Designing a minibinder against a DUF2267 domain-containing protein

The target is a DUF2267 domain-containing protein from Rubrobacteraceae.

Target sequence: MNGERFVAEVKNLAEVDSNERAREAVRATLETLGERLAGNEPSNLAAQLPPEVAPFVEGEGGREAFAVEEFYGRVARKEGVDEEEAVKHARAVATVLQTAVTGGELGDVRSQLGKGYGELFGQPGSSA

Starting binder: SLRARFAAERAERDAALAGMTTEEQVEYVREAALQRAREAQRLGPPGYSEPYWEDGQYLLGQLHGLRAKAERERRQ

All the structures and binding effects described here are computed, not measured.

1. Q41R with Q57A: probably a far worse binder. In the starting design, binder Gln41 on helix 2 hydrogen-bonds to the backbone of target Leu13, while Gln57 on helix 3 only grazes target Gln98. The variant cannot be placed reliably on the target, so there are no new contacts to interpret, and either mutation could be responsible. The starting sequence remains the working design.

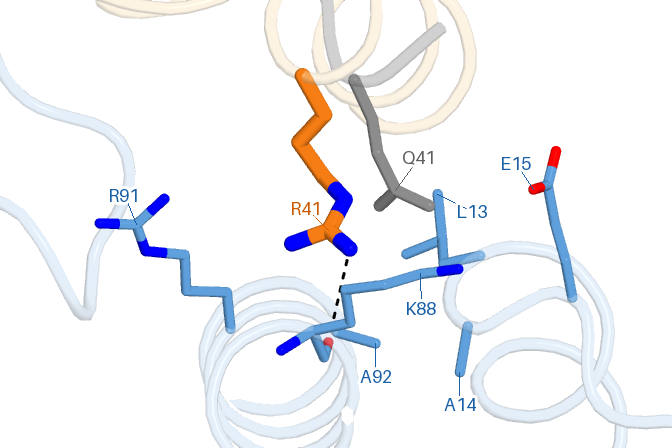
Q41R, with the old side chain in gray, the new one in orange, and target residues including Leu13, Arg91 and Ala92 in blue. These views use one predicted model apiece and draw its polar contacts as dashes; a bond that most other predictions lack is treated as absent in the text.

2. Predicted binding to the target, given Y48L, stays level. Binder Tyr48 sits in a loop and just brushes target Pro124, and leucine finds no lasting contact there. Other contacts shuffle, with binder Trp53, for example, gaining target Arg91 and losing Gln123. The tyrosine seems to contribute little, and the mutation is not kept.

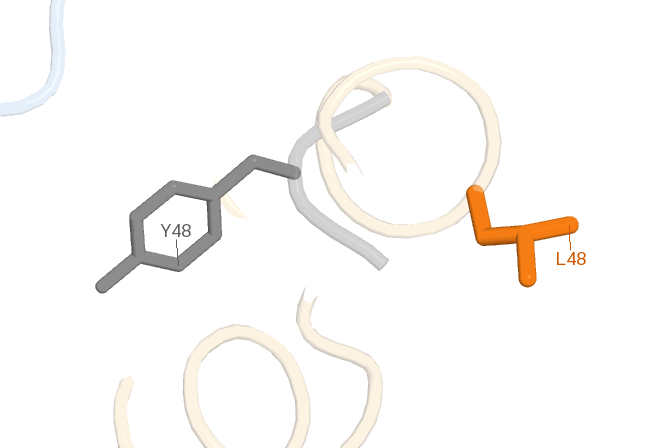
Y48L, with the old binder laid onto the new pose and no target residue close enough to draw.

3. Against the target, the variant with Y48F and R67M is predicted to perform far better than the working design. Binder Phe48 now rests against target Gly122. On helix 3, Arg67 hydrogen-bonds to the backbone of target Ala100 and Val101 and leans on Val101, whereas Met67 gives up those bonds and lies against Val101 and Thr102. A flexible, uncharged side chain may suit that patch better, though this variant alone cannot divide the credit. Both mutations enter the working design.

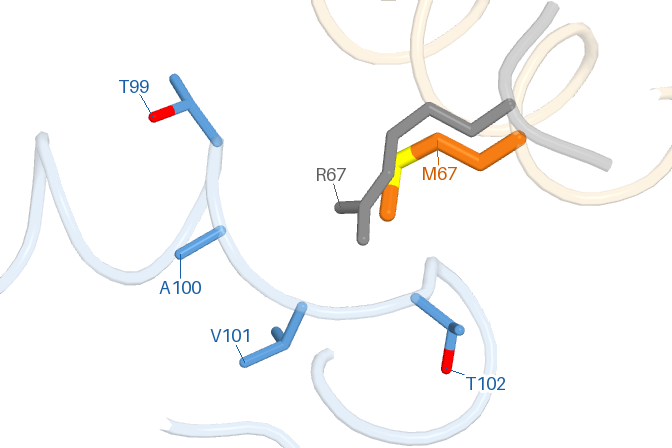
R67M beside target Thr99, Ala100, Val101 and Thr102.

4. If R38K were made, binding would be expected to stay much the same. Binder Arg38 on helix 2 forms a salt bridge with target Glu9 and touches Leu13. Lysine keeps Leu13, pairs with Glu15 instead, and both packs against Asn12 and hydrogen-bonds to its backbone. Binder Arg42 also picks up Glu15. This looks like an even trade between acidic partners, and Arg38 stays.

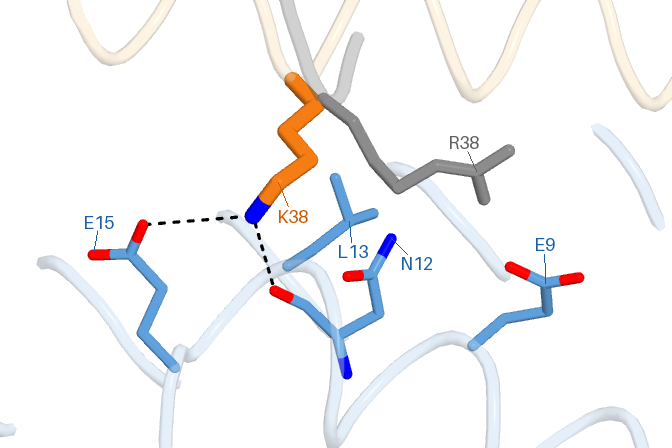
R38K with target Glu9, Asn12, Leu13 and Glu15.

5. If F48H is made, modelled binding is likely to be comparable. The more polar histidine loses the contact that Phe48 makes with target Gly122, while binder Pro46, in the same loop, settles against target Pro124. Either the Gly122 contact is worth little or the loop compensates. The working design keeps Phe48.

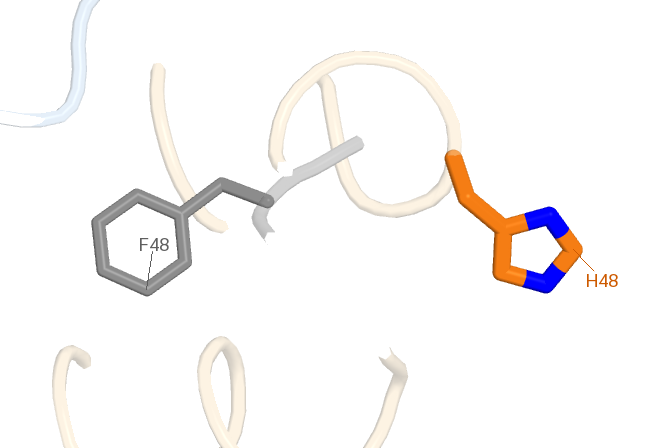
F48H, with the old binder superimposed on the new pose and no target residue within drawing range.

6. R42K: probably a neutral change in predicted binding. Neither arginine nor lysine holds a steady contact with the target from this helix 2 position, and the positive charge is preserved. The mutation is not carried forward.

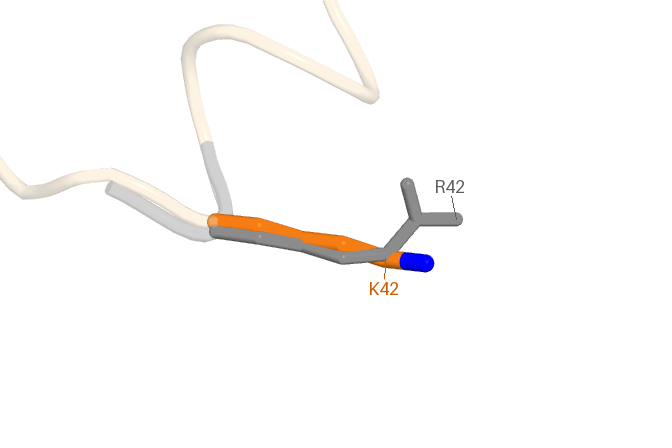
R42K, with no target residue near enough to show.

7. Computed binding, given P51E, holds steady. Binder position 51 is on helix 3, and neither residue engages the target in any lasting way. Replacing proline with glutamate changes both charge and backbone freedom, but the interface appears indifferent, and Pro51 stays.

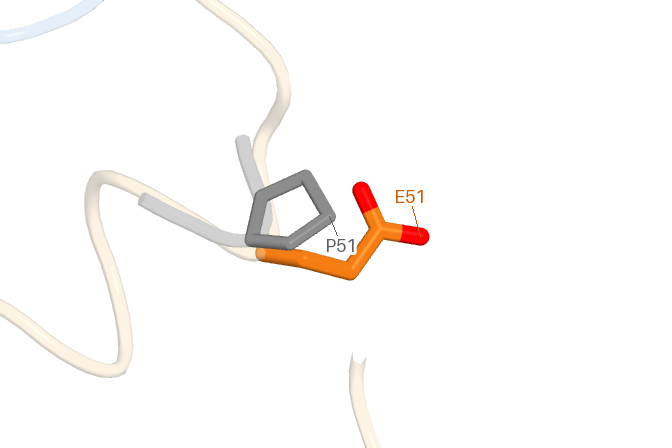
P51E, with no target residue close enough to appear.

8. The variant with R30D and F48W performs worse than the working design in the prediction. Binder Arg30 on helix 2 lies against target Met1 and Thr99 and hydrogen-bonds to the Thr99 backbone, despite sitting near the like-charged target Arg5. Aspartate forms a salt bridge with Arg5 but loses those contacts, and the bridge from binder Glu27 to Arg5 disappears. Trp48 finds no stable partner, and binder Met67 loses target Val101. Arginine's reach may matter more than matching the nearby charge, although the tryptophan could share the blame. Neither mutation is kept.

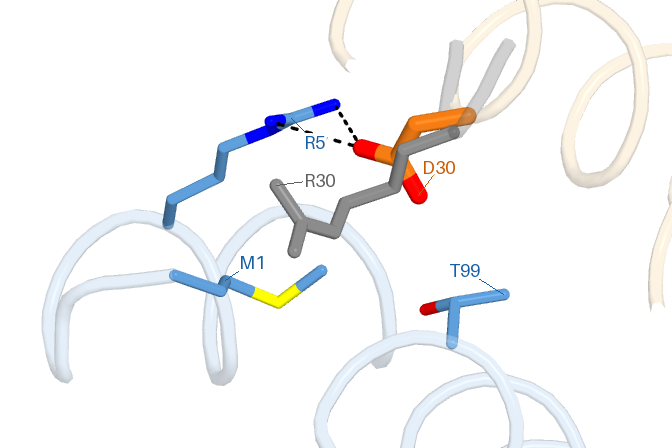
R30D with target Met1, Arg5 and Thr99.

9. If L34D were made, predicted binding would be severely compromised. Binder Leu34 on helix 2 nestles against target Glu9, Val96 and Thr99. Aspartate gains a hydrogen bond to Thr99, but loses Val96 and presses a negative charge against Glu9. Repulsion and the cost of partly burying a carboxylate probably outweigh the new bond. Leu34 is retained.

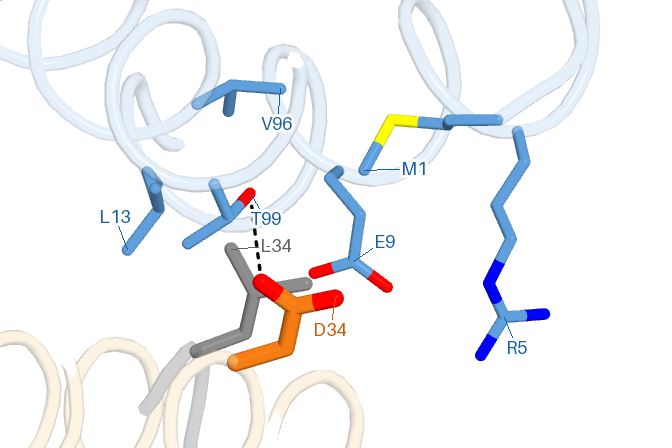
L34D among target residues including Glu9, Val96 and Thr99.

10. If F48Y is made, binding is expected to be comparable. Restoring tyrosine trades the contact with target Gly122 for a faint one with Pro124, and binder Pro46 reaches target Arg91. This variant differs from the starting sequence only by R67M, so the large gain in variant 3 appears to come mainly from the methionine. Phe48 remains in the working design.

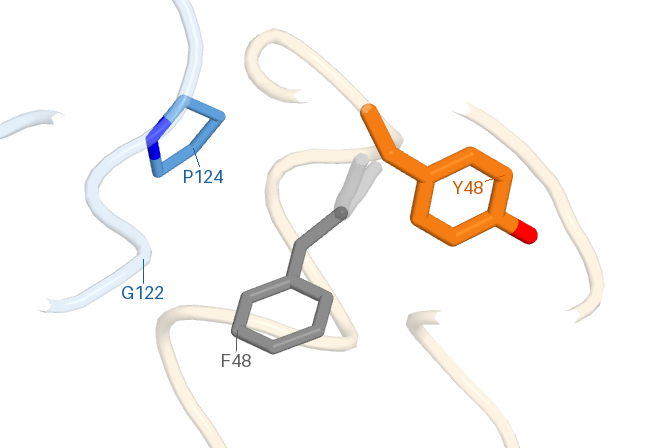
F48Y near target Gly122 and Pro124.

11. Q41F: a better binder, by prediction. Binder Gln41 offers a hydrogen bond to the backbone of target Leu13, whereas phenylalanine packs against Leu13, Arg91 and Ala92. Leucine, alanine and the aliphatic stem of arginine can make a good seat for an aromatic ring, and covering them plausibly repays the lost hydrogen bond. Phe41 joins the working design.

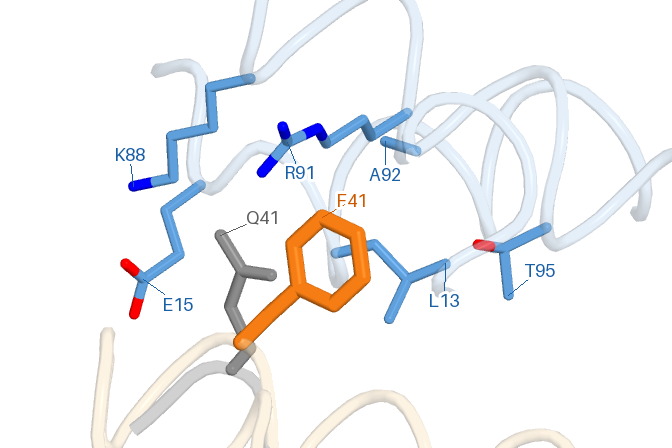
Q41F with nearby target residues including Leu13, Arg91 and Ala92.

12. Modelled binding, given W53S and L63N, drops sharply. Both positions are on binder helix 3. Trp53 spreads over target Gly122, Gln123 and Pro124, none of which serine holds. Leu63 sits against target Thr99, which asparagine only skims, and binder Met67 also loses target Val101. Lost packing is the likely cause, though the share of each mutation is unknown. Both are discarded.

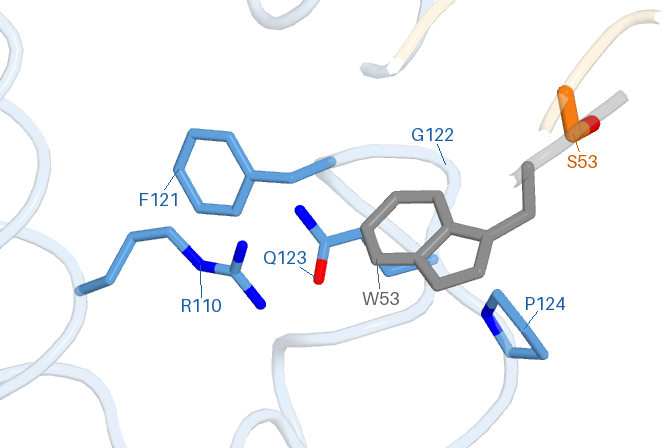
W53S with target Arg110 and the stretch from Phe121 to Pro124.

13. Against the target, the variant with L34G and M67L is predicted to do far worse than the working design. Glycine removes the packing of binder Leu34 against target Glu9, Val96 and Thr99, and may loosen helix 2. Leu67, branched and shorter than methionine, hardly reaches target Val101 and Thr102. Binder Phe41 gains target Lys88, and binder Glu31 no longer sits close to target Glu9, but evidently neither compensates. Either mutation could drive the loss, and neither is kept.

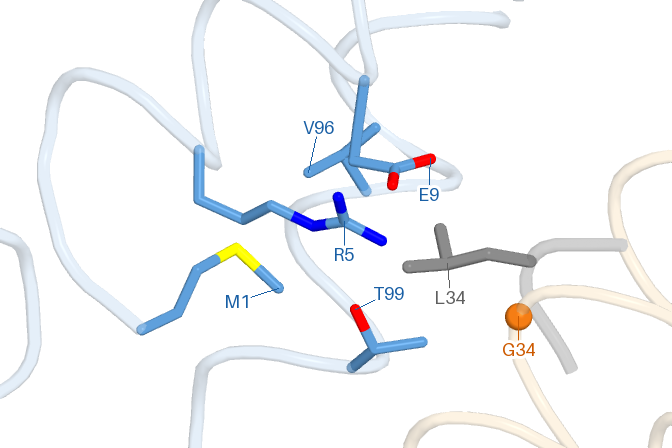
L34G with target Met1, Arg5, Glu9, Val96 and Thr99.

14. If R42K were made now, with Phe41 in place, computed binding would probably be untouched. Here binder Arg42 grazes target Glu15, and lysine turns that into a salt bridge. Such pairs often earn little at the edge of an interface, where water competes for both charges, which may be the case here. Arg42 stays.

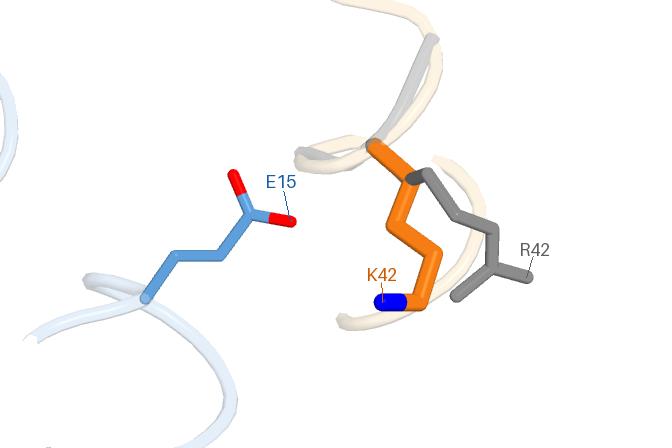
R42K beside target Glu15.

15. If E50D and L63V are made, predicted binding is poorer. On binder helix 3, position 50 makes only glancing contact with target Pro124 as either acid. The clearer change is at 63, where valine retains just a trace of leucine's packing against target Thr99. That suggests the longer side chain matters, though the mutations are not separated and both new residues are weaker helix formers. The working design is unchanged.

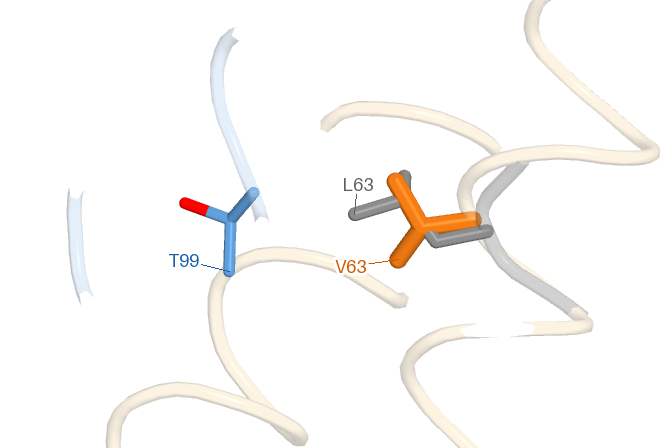
L63V beside target Thr99.

16. L34W: probably neutral for modelled binding. Compared with leucine, binder Trp34 keeps target Glu9 and Thr99, loses Val96, reaches Met1 and Arg5, and hydrogen-bonds to Thr99. The close approach of binder Glu31 to target Glu9 also disappears. The site apparently has room for a larger hydrophobic residue without rewarding it, so Leu34 stays.

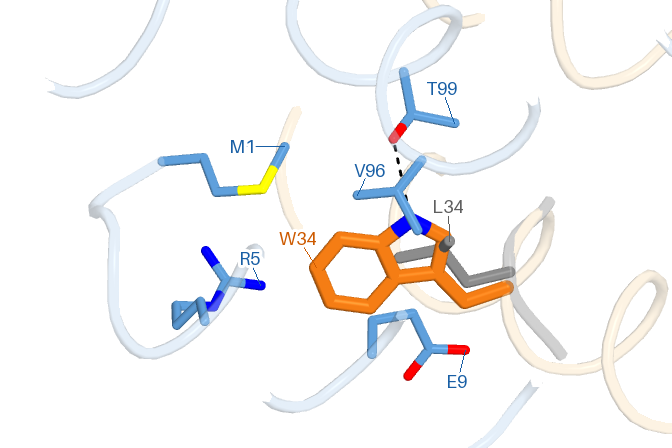
L34W among target Met1, Arg5, Glu9, Val96 and Thr99.

17. Predicted binding, given P46E, rises. Neither proline nor glutamate at this binder loop position keeps a contact with the target, so direct contacts do not explain the gain. Nearby Phe48, however, gains packing against target Arg91 and Gly122. Removing the proline may let the loop present that ring more effectively. Glu46 is kept.

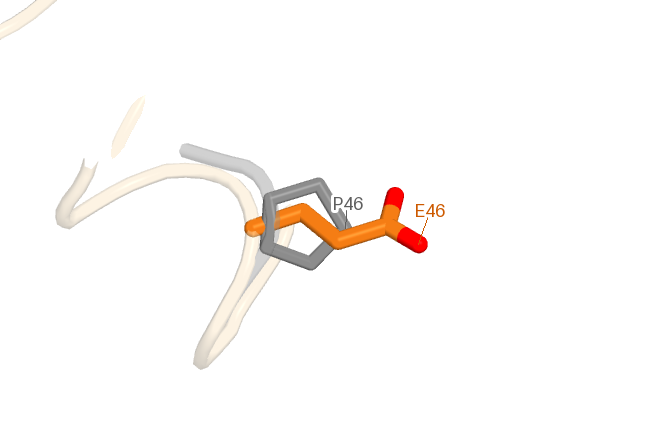
P46E, with no target residue close enough to draw.

The best design overall is variant 17, which carries Q41F, P46E, Y48F and R67M. It is predicted to bind far better than the starting design, and its interface is modelled with confidence.

Final binder: SLRARFAAERAERDAALAGMTTEEQVEYVREAALQRAREAFRLGPEGFSEPYWEDGQYLLGQLHGLMAKAERERRQ

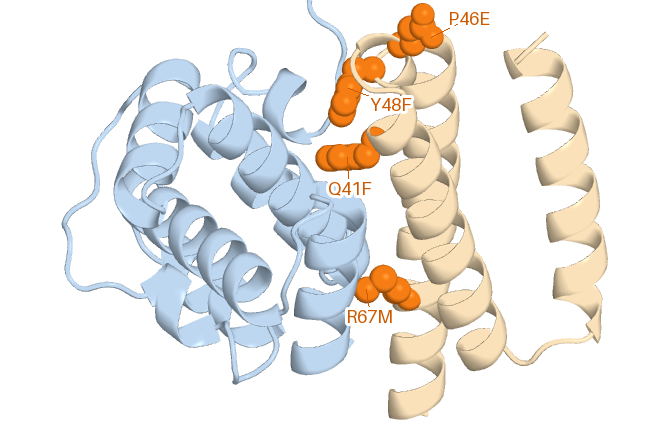
The whole final complex, with the target in pale blue, the binder in pale orange and the side chains that differ from the start as orange spheres.

For this target, the predictions favor nonpolar packing from binder helices 2 and 3. On helix 2, they favor phenylalanine at 41, against target Leu13, Arg91 and Ala92, and a sizeable hydrophobic residue at 34, where leucine and tryptophan both serve. Arg30 seems worth keeping for its reach to target Met1 and Thr99, while 38 accepts arginine or lysine.

On helix 3, they favor methionine over arginine at 67, although its contacts with target Val101 and Thr102 do not persist in the final model, leaving the reason uncertain. Paired mutations support keeping Trp53 over the target loop from Gly122 to Pro124, and Leu63 against target Thr99. Binder Leu60 and His64 also contact the target stretch from Gln98 to Gly103, but are untested. In the binder loop, glutamate is favored over proline at 46, while 48 tolerates several side chains.

The clearest thing to avoid is aspartate at binder position 34, next to target Glu9. Variants that shorten the side chains at 30, 34, 53 or 63, or combine Arg41 with Ala57, are also predicted to bind less well, though paired mutations leave the individual blame open. Extra salt bridges to target Glu15 bring no predicted gain.